The surface this nanobody covers on its target, a CBS domain protein from Vulgatibacter, is a patch of helices and loops where aliphatic side chains lie among charged ones. All structures here are computed, and every verdict on binding comes from a prediction about the interface, with nothing measured.

Target: MRCRDVMWKGPITLAPEETAQDAVRKLKSADVAAIPVTDETGRYLGMVTERGLVRDVMAEGLDPKLTRVTLILDRGVPSCEPDDPVAVALKRMDEARSRWIAVLESDRVVGLIGTRDIRQAAREVDAHELHALTDAALLH

Starting nanobody: QVQLVESGGGLVQPGGRLRLSCAASGFDTGSYLFQWYRQSPGTERELVAAIMISRDNTDYGDSVKGRFTISRDNAKTTVYLEMNSLKPEDTATYYCSAVEEGDFYWGRGTQVTVSS

Structure prediction before any mutation:
Amino acid sequence: MRCRDVMWKGPITLAPEETAQDAVRKLKSADVAAIPVTDETGRYLGMVTERGLVRDVMAEGLDPKLTRVTLILDRGVPSCEPDDPVAVALKRMDEARSRWIAVLESDRVVGLIGTRDIRQAAREVDAHELHALTDAALLH
Amino acid sequence: QVQLVESGGGLVQPGGRLRLSCAASGFDTGSYLFQWYRQSPGTERELVAAIMISRDNTDYGDSVKGRFTISRDNAKTTVYLEMNSLKPEDTATYYCSAVEEGDFYWGRGTQVTVSS
Repeated sequence: MRCRDVMWKGPITLAPEETAQDAVRKLKSADVAAIPVTDETGRYLGMVTERGLVRDVMAEGLDPKLTRVTLILDRGVPSCEPDDPVAVALKRMDEARSRWIAVLESDRVVGLIGTRDIRQAAREVDAHELHALTDAALLH
Repeated sequence: QVQLVESGGGLVQPGGRLRLSCAASGFDTGSYLFQWYRQSPGTERELVAAIMISRDNTDYGDSVKGRFTISRDNAKTTVYLEMNSLKPEDTATYYCSAVEEGDFYWGRGTQVTVSS
């Protein structure tokens, strides 16, 4: 299983000049918990997450209309390539203590993976194998 | 109790440089936002630079980007503003500000005058 098989393709992005309020609006409208930040050429700069907005903006009492994304950017979110095994992505996420990993191709964001996406894919495999080996009644 | 003390202001010629310092005391934790603001007579206070200590992210006002650099002492709670290529338009009182857990703190300010 490769990162391309589990990633959200073509994620929405933020520009560093956008505000924390713009970030919150995009998170809400796209129903996502993290958004990659890219420069004008599409190069990955880091991530804005719901957790980061709560901790860096709300808890600190900053005005989200006046706080630029560049100030609250999480540069510690790791990256991988589409052809990397999912196991590599999981290891990097664990080492960085991140629930997210950006999927990059030539330094450009092509996808996004959360730990929940990987767990969902793994559960679907395990549930399929369990159905094949045992009666579904063992699961109920 | 938190206190902020600015220093390093003065008179300088156009094209010159200055380094402002903001000495912070009374902070118990390391996750702060520090800012430099400036104000000229008859104008509103303007954001000059900011640093988010927890992430070492910086931001700058458009009029100073590329000329000014905000930084901090890794071992201490001192924040600096390196001002290069100074212009008469940079003449103002410069204020250090800090934010901790929703509380805003301000220094008394230091005067920077850029004149021939």

Numbering is sequential along each chain, with no antibody scheme. Substitutions are always in the binder, and each mutant is compared with the reference, the best design so far.

## Mutant 1

The substitutions are p.Ala50Tyr, p.Arg55Tyr and p.Val99Leu. Ala50 rests on target Leu71 and Val99 on target Leu62, while binder Arg55 contacts target Ile72 and forms salt bridges with Asp56 and Asp74.

Predicted binding is far weaker. No reliable pose emerges, though crowding by tyrosine at the small Ala50 site is plausible.

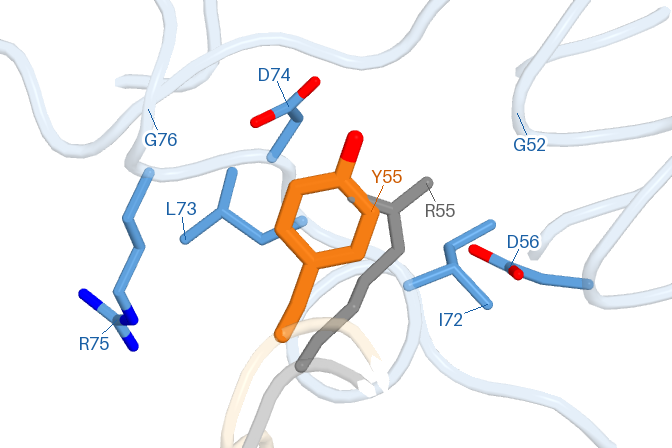
p.Arg55Tyr, overlaid on the reference pose near target Asp56, Ile72 and Asp74, with the old side chain gray, the new one orange and target residues blue. Only one of the repeated predictions is pictured each time, with dashes for its possible hydrogen bonds; the text counts only contacts that most of the models share.

## Mutant 2

This mutant combines p.Ser54Glu, p.Asn57Arg and p.Asp59Ser in CDR2. Ser54 grazes target Asp56. Asn57 lies against target Leu71, hydrogen bonding to Arg75 and the backbone of Leu71 and Leu73. Asp59 pairs with target Arg68 and touches Thr70 and Leu71.

It scores far below the reference. Its placement is uncertain, but losing two sets of polar partners could explain the drop.

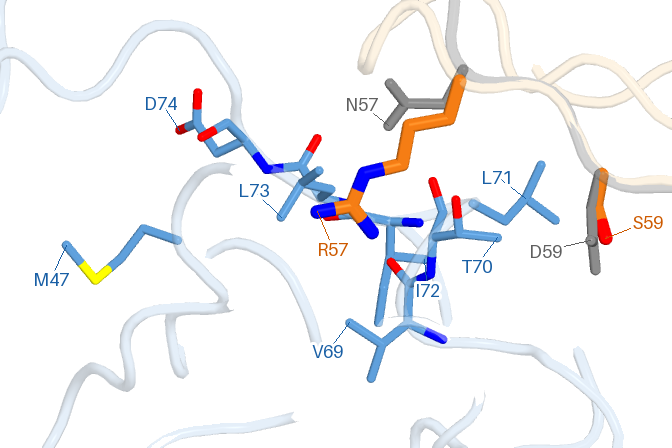
p.Asn57Arg and p.Asp59Ser, overlaid on the reference pose near target Thr70, Leu71 and Leu73.

## Mutant 3

Here p.Asp28Thr and p.Glu100Arg accompany p.Arg55Leu. Asp28 has no lasting contact, Glu100 brushes target Glu60, and binder Arg55 holds its two salt bridges.

The set is expected to enhance affinity and becomes the reference. Leu55 keeps only the contact with target Ile72, so those bridges appear dispensable. Reversing the charge near target Glu60 may also contribute.

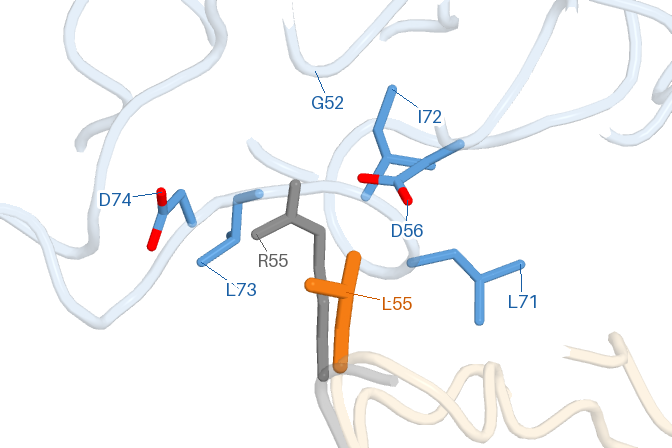
p.Arg55Leu near target Asp56, Ile72 and Asp74.

## Mutant 4

Next come p.Ser31Leu, p.Met52Ile and p.Arg100Asn. Ser31 and Arg100 skim target Glu60, and Met52 lightly touches target Asp56, Leu62, Leu71 and Ile72.

This is a poorer predicted binder. Ile52 settles on target Leu71 and binder Asp62 gains a salt bridge to Arg68, but binder Glu101 and Gly102 lose their backbone hydrogen bonds to Glu60, perhaps the greater cost.

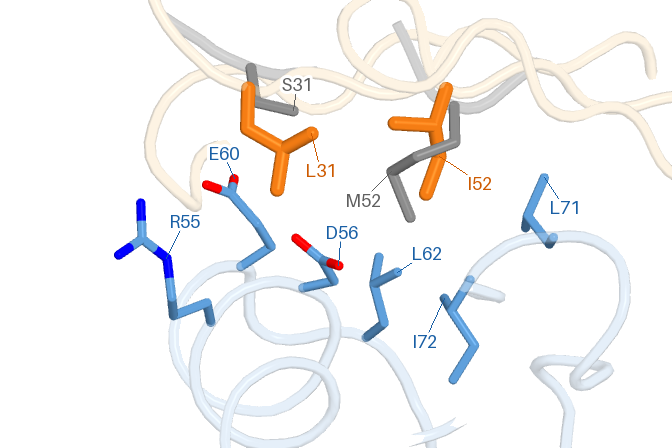
p.Met52Ile and p.Ser31Leu near target Glu60, Leu62 and Leu71.

## Mutant 5

The substitutions are p.Leu33Pro, p.Asp59Glu and p.Glu101Asp. Leu33 spans target Leu62 and Leu71, Asp59 sits against target Arg68, Thr70 and Leu71, and Glu101 bonds through its backbone to target Glu60.

They are expected to hurt considerably. Glu59 preserves the salt bridge and hydrogen bonds to target Thr70, but both it and Pro33 leave Leu71, and Asp101 loses the backbone bonds. Retaining the charge pair seems insufficient.

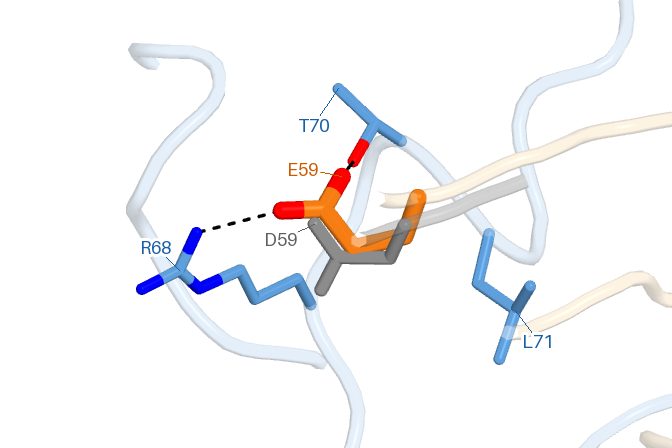
p.Asp59Glu beside target Arg68, Thr70 and Leu71.

## Mutant 6

In CDR1, p.Tyr32His and p.Phe34Met replace residues without steady target contacts. In CDR2, p.Ser54Arg replaces the serine grazing target Asp56.

The mutant scores above the reference and takes its place. Arg54 forms a salt bridge with target Asp56 and lies against target Arg55 despite their like charges. His32 just reaches target Glu60, and Met34 makes no stable contact. The bridge is the likeliest benefit, though it is not tested alone.

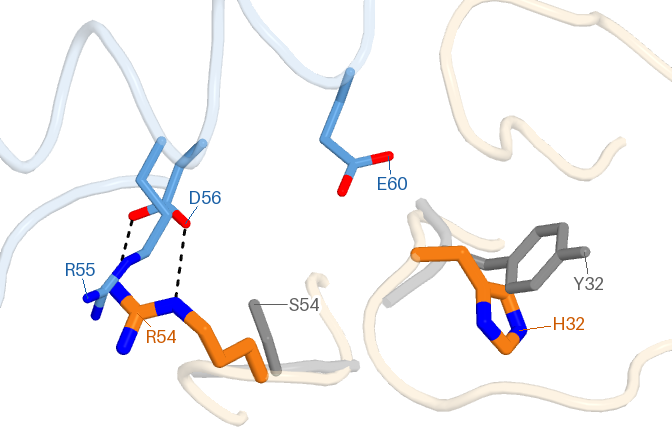
p.Ser54Arg and p.Tyr32His near target Arg55, Asp56 and Glu60.

## Mutant 7

This mutant carries p.Asn57Gly, p.Thr58Ala and p.Gly102Asp. Asn57 supplies its hydrogen-bond network, Thr58 brushes target Thr70 and Leu71, and Gly102 bonds backbone to backbone with target Glu60.

A large reduction in affinity is expected. Ala58 gains backbone bonding to target Thr70, but Gly57 has no side chain to sustain the network and Asp102 loses the Glu60 bond. Binder Ala50 and Val99 also leave their leucine partners, suggesting a general loosening.

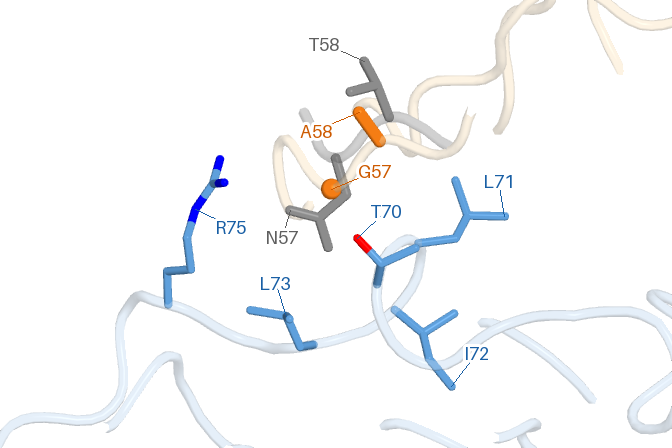
p.Asn57Gly and p.Thr58Ala near target Thr70, Leu71, Leu73 and Arg75.

## Mutant 8

With p.Asn57Asp, p.Asp59Pro and p.Arg100His, the residues replaced are the asparagine bonded to the target backbone, the partner of target Arg68 and a light contact with target Glu60.

Predicted binding is much weaker, and no dependable pose results. Aspartate matches asparagine in size, but its side chain cannot donate hydrogen bonds to backbone carbonyls, which may matter here.

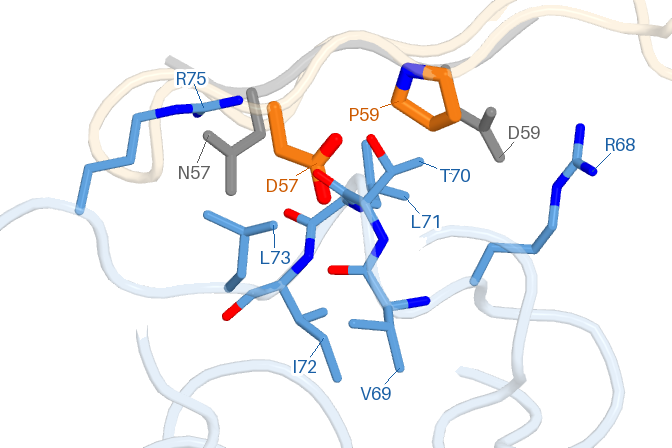
p.Asn57Asp and p.Asp59Pro, overlaid on the reference pose near target Arg68, Leu71 and Arg75.

## Mutant 9

Here the substitutions are p.Leu33Trp, p.Leu55Ala and p.Asp59Leu. Leu33 covers target Leu62 and Leu71, Leu55 meets target Ile72, and Asp59 pairs with target Arg68.

The result is a far poorer predicted binder whose position cannot be trusted. Leucine cannot form the salt bridge, and alanine may be too short to reach target Ile72.

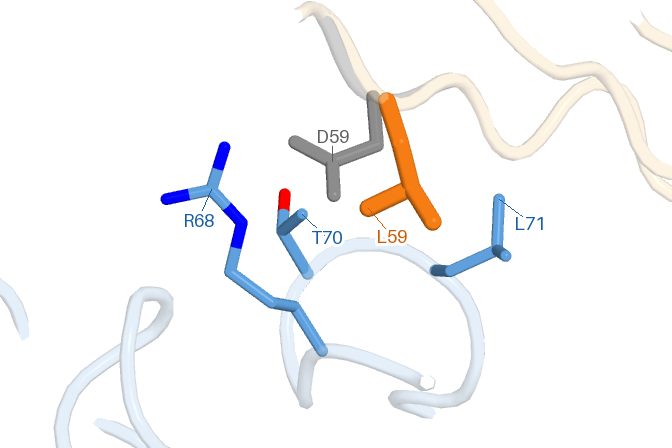
p.Asp59Leu, overlaid on the reference pose beside target Arg68, Thr70 and Leu71.

## Mutant 10

This combination is p.Asn57Asp, p.Thr58Ala and p.Gly102Pro. Asn57 and Gly102 hydrogen bond to the target backbone, while Thr58 only skims target Thr70 and Leu71.

It scores well below the reference, without a credible pose. Besides the lost donor at binder position 57, proline lacks a backbone NH and could disrupt bonding to target Glu60.

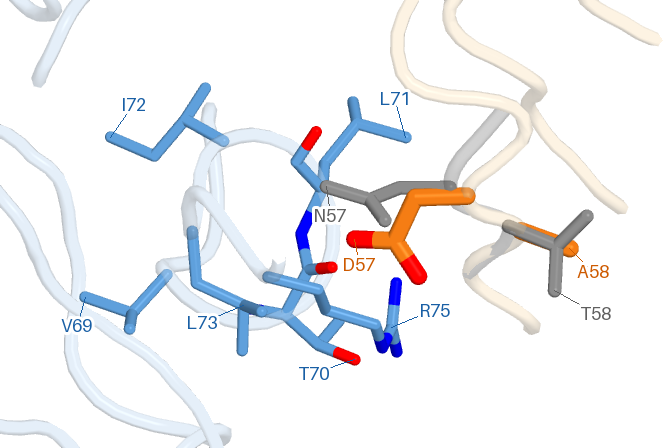
p.Asn57Asp and p.Thr58Ala, overlaid on the reference pose near target Thr70, Leu71 and Arg75.

## Mutant 11

Now p.Ser31Pro joins p.Leu55Asn and p.Val99Phe. Ser31 grazes target Glu60, Leu55 rests on target Ile72, and Val99 on target Leu62.

These substitutions are expected to hurt. Phe99 covers target Gly61 and Leu62, while binder Leu33 loses Leu62. Asn55 gives up target Ile72 for glancing contacts, suggesting that a small polar side chain suits this spot poorly.

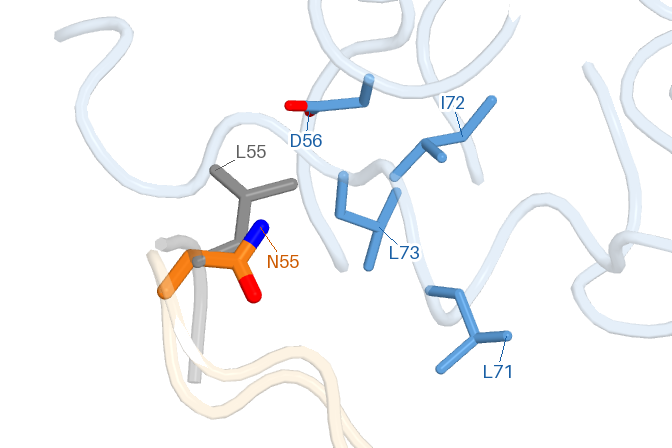
p.Leu55Asn near target Asp56, Leu71, Ile72 and Leu73.

## Mutant 12

All three substitutions fall in CDR1: p.Ser31Asn, p.His32Asn and p.Leu33Trp. Ser31 and His32 brush target Glu60, and Leu33 bridges target Leu62 and Leu71.

Predicted binding is essentially unchanged, so the reference stays. Trp33 keeps both leucines, adds target Glu60 and Ile72, and hydrogen bonds to the Asp56 backbone. These extra contacts bring no net gain, but the apparent room for tryptophan points to the other substitutions in mutant 9.

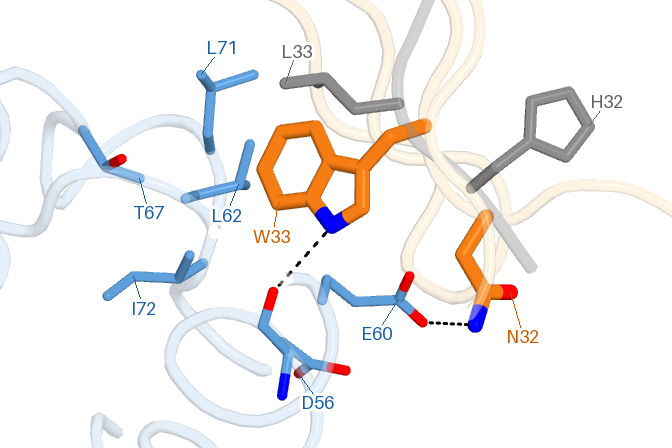
p.Leu33Trp and p.His32Asn near target Asp56, Glu60, Leu62 and Leu71.

## Mutant 13

The set is p.Leu33Val, p.Asp59Asn and p.Gly102Asp. The old residues contact the two target leucines, target Arg68 and the target Glu60 backbone, respectively.

Affinity is expected to fall. Asp102 retains the backbone bond this time, but Val33 reaches only target Leu62, and neutral Asn59 keeps Leu71 without the salt bridge. Binder Ala50 and Leu55 also lose their nonpolar contacts, so the cost is probably shared.

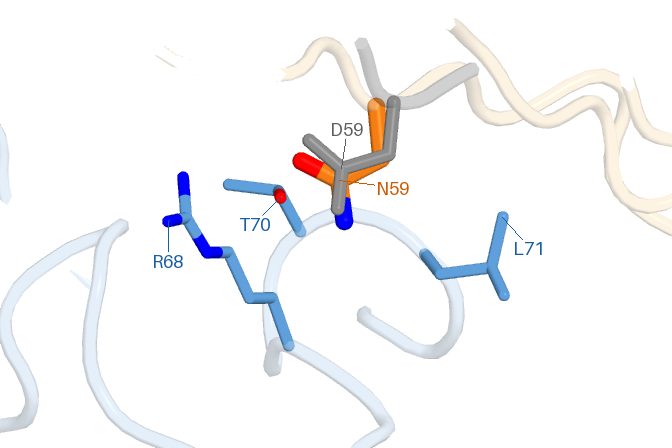
p.Asp59Asn beside target Arg68, Thr70 and Leu71.

## Mutant 14

Here p.Ser31Pro and p.Val99Phe return with p.Arg100Lys. Ser31 and Arg100 lightly touch target Glu60, and Val99 contacts target Leu62.

The mutant scores about level with the reference, which is retained. Phe99 spreads over target Glu60, Gly61 and Leu62, while Lys100 behaves like arginine. Since mutant 11 shares Pro31 and Phe99, Asn55 is its likeliest liability.

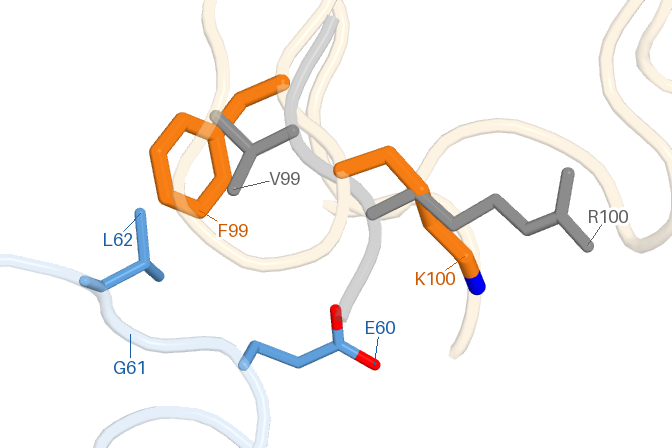
p.Val99Phe and p.Arg100Lys near target Glu60, Gly61 and Leu62.

## Mutant 15

This mutant has p.Asp59Val, p.Val99Gln and p.Arg100Asp. Asp59 pairs with target Arg68, Val99 lies on target Leu62, and Arg100 skims target Glu60.

Predicted binding is far weaker. Val59 touches target Arg68 without a salt bridge, Gln99 trades Leu62 for a hydrogen bond to the Glu60 backbone, and Asp100 loses contact. Both electrostatic and hydrophobic losses probably contribute.

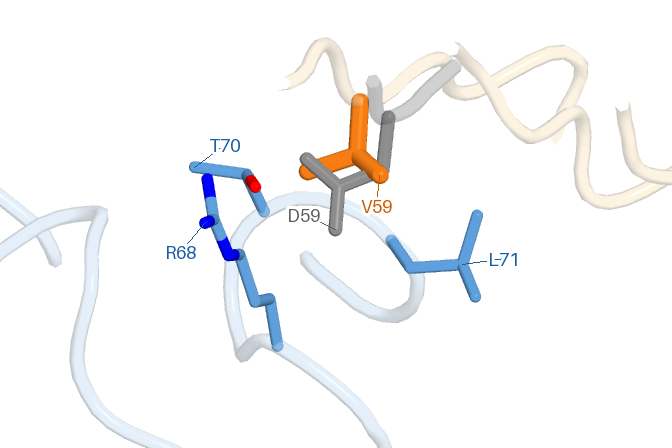
p.Asp59Val beside target Arg68, Thr70 and Leu71.

## What the target asks of a binder

The best design is mutant 6, a far better predicted binder than the start, with a confidently modelled interface. It carries p.Asp28Thr, p.Tyr32His, p.Phe34Met, p.Ser54Arg, p.Arg55Leu and p.Glu100Arg.

Final nanobody: QVQLVESGGGLVQPGGRLRLSCAASGFTTGSHLMQWYRQSPGTERELVAAIMIRLDNTDYGDSVKGRFTISRDNAKTTVYLEMNSLKPEDTATYYCSAVREGDFYWGRGTQVTVSS

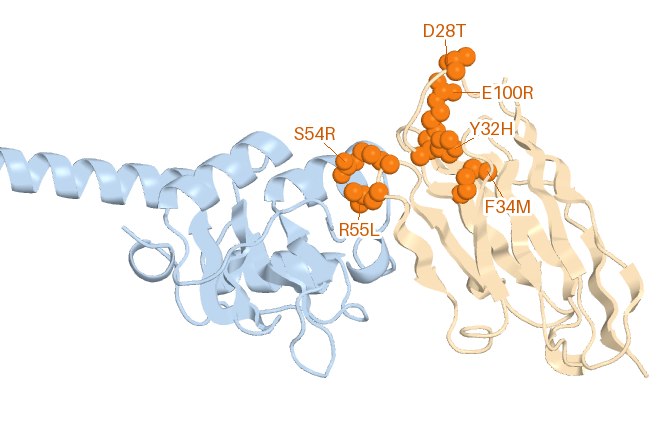
The final complex, with the target pale blue, the binder pale orange and side chains that differ from the start as orange spheres.

The predictions favor nonpolar cover for target Leu62, Leu71 and Ile72, supplied by binder Leu33, Ala50, Met52, Leu55 and Val99. Aromatic residues appear tolerated at binder positions 33 and 99. Around this core, they favor binder Asn57 for the target backbone and Arg75, Asp59 for target Arg68, and Arg54 for target Asp56. Near target Glu60, they favor a basic residue at binder position 100 and intact backbone bonds from Glu101 and Gly102.

Substitutions always come in groups, so individual preferences remain inferences. The predictions argue against proline or valine at binder position 33, small or polar replacements for Leu55, and glutamine at position 99. Most consistently, they disfavor replacing Asn57 or Asp59, as every mutant that does so scores below its reference.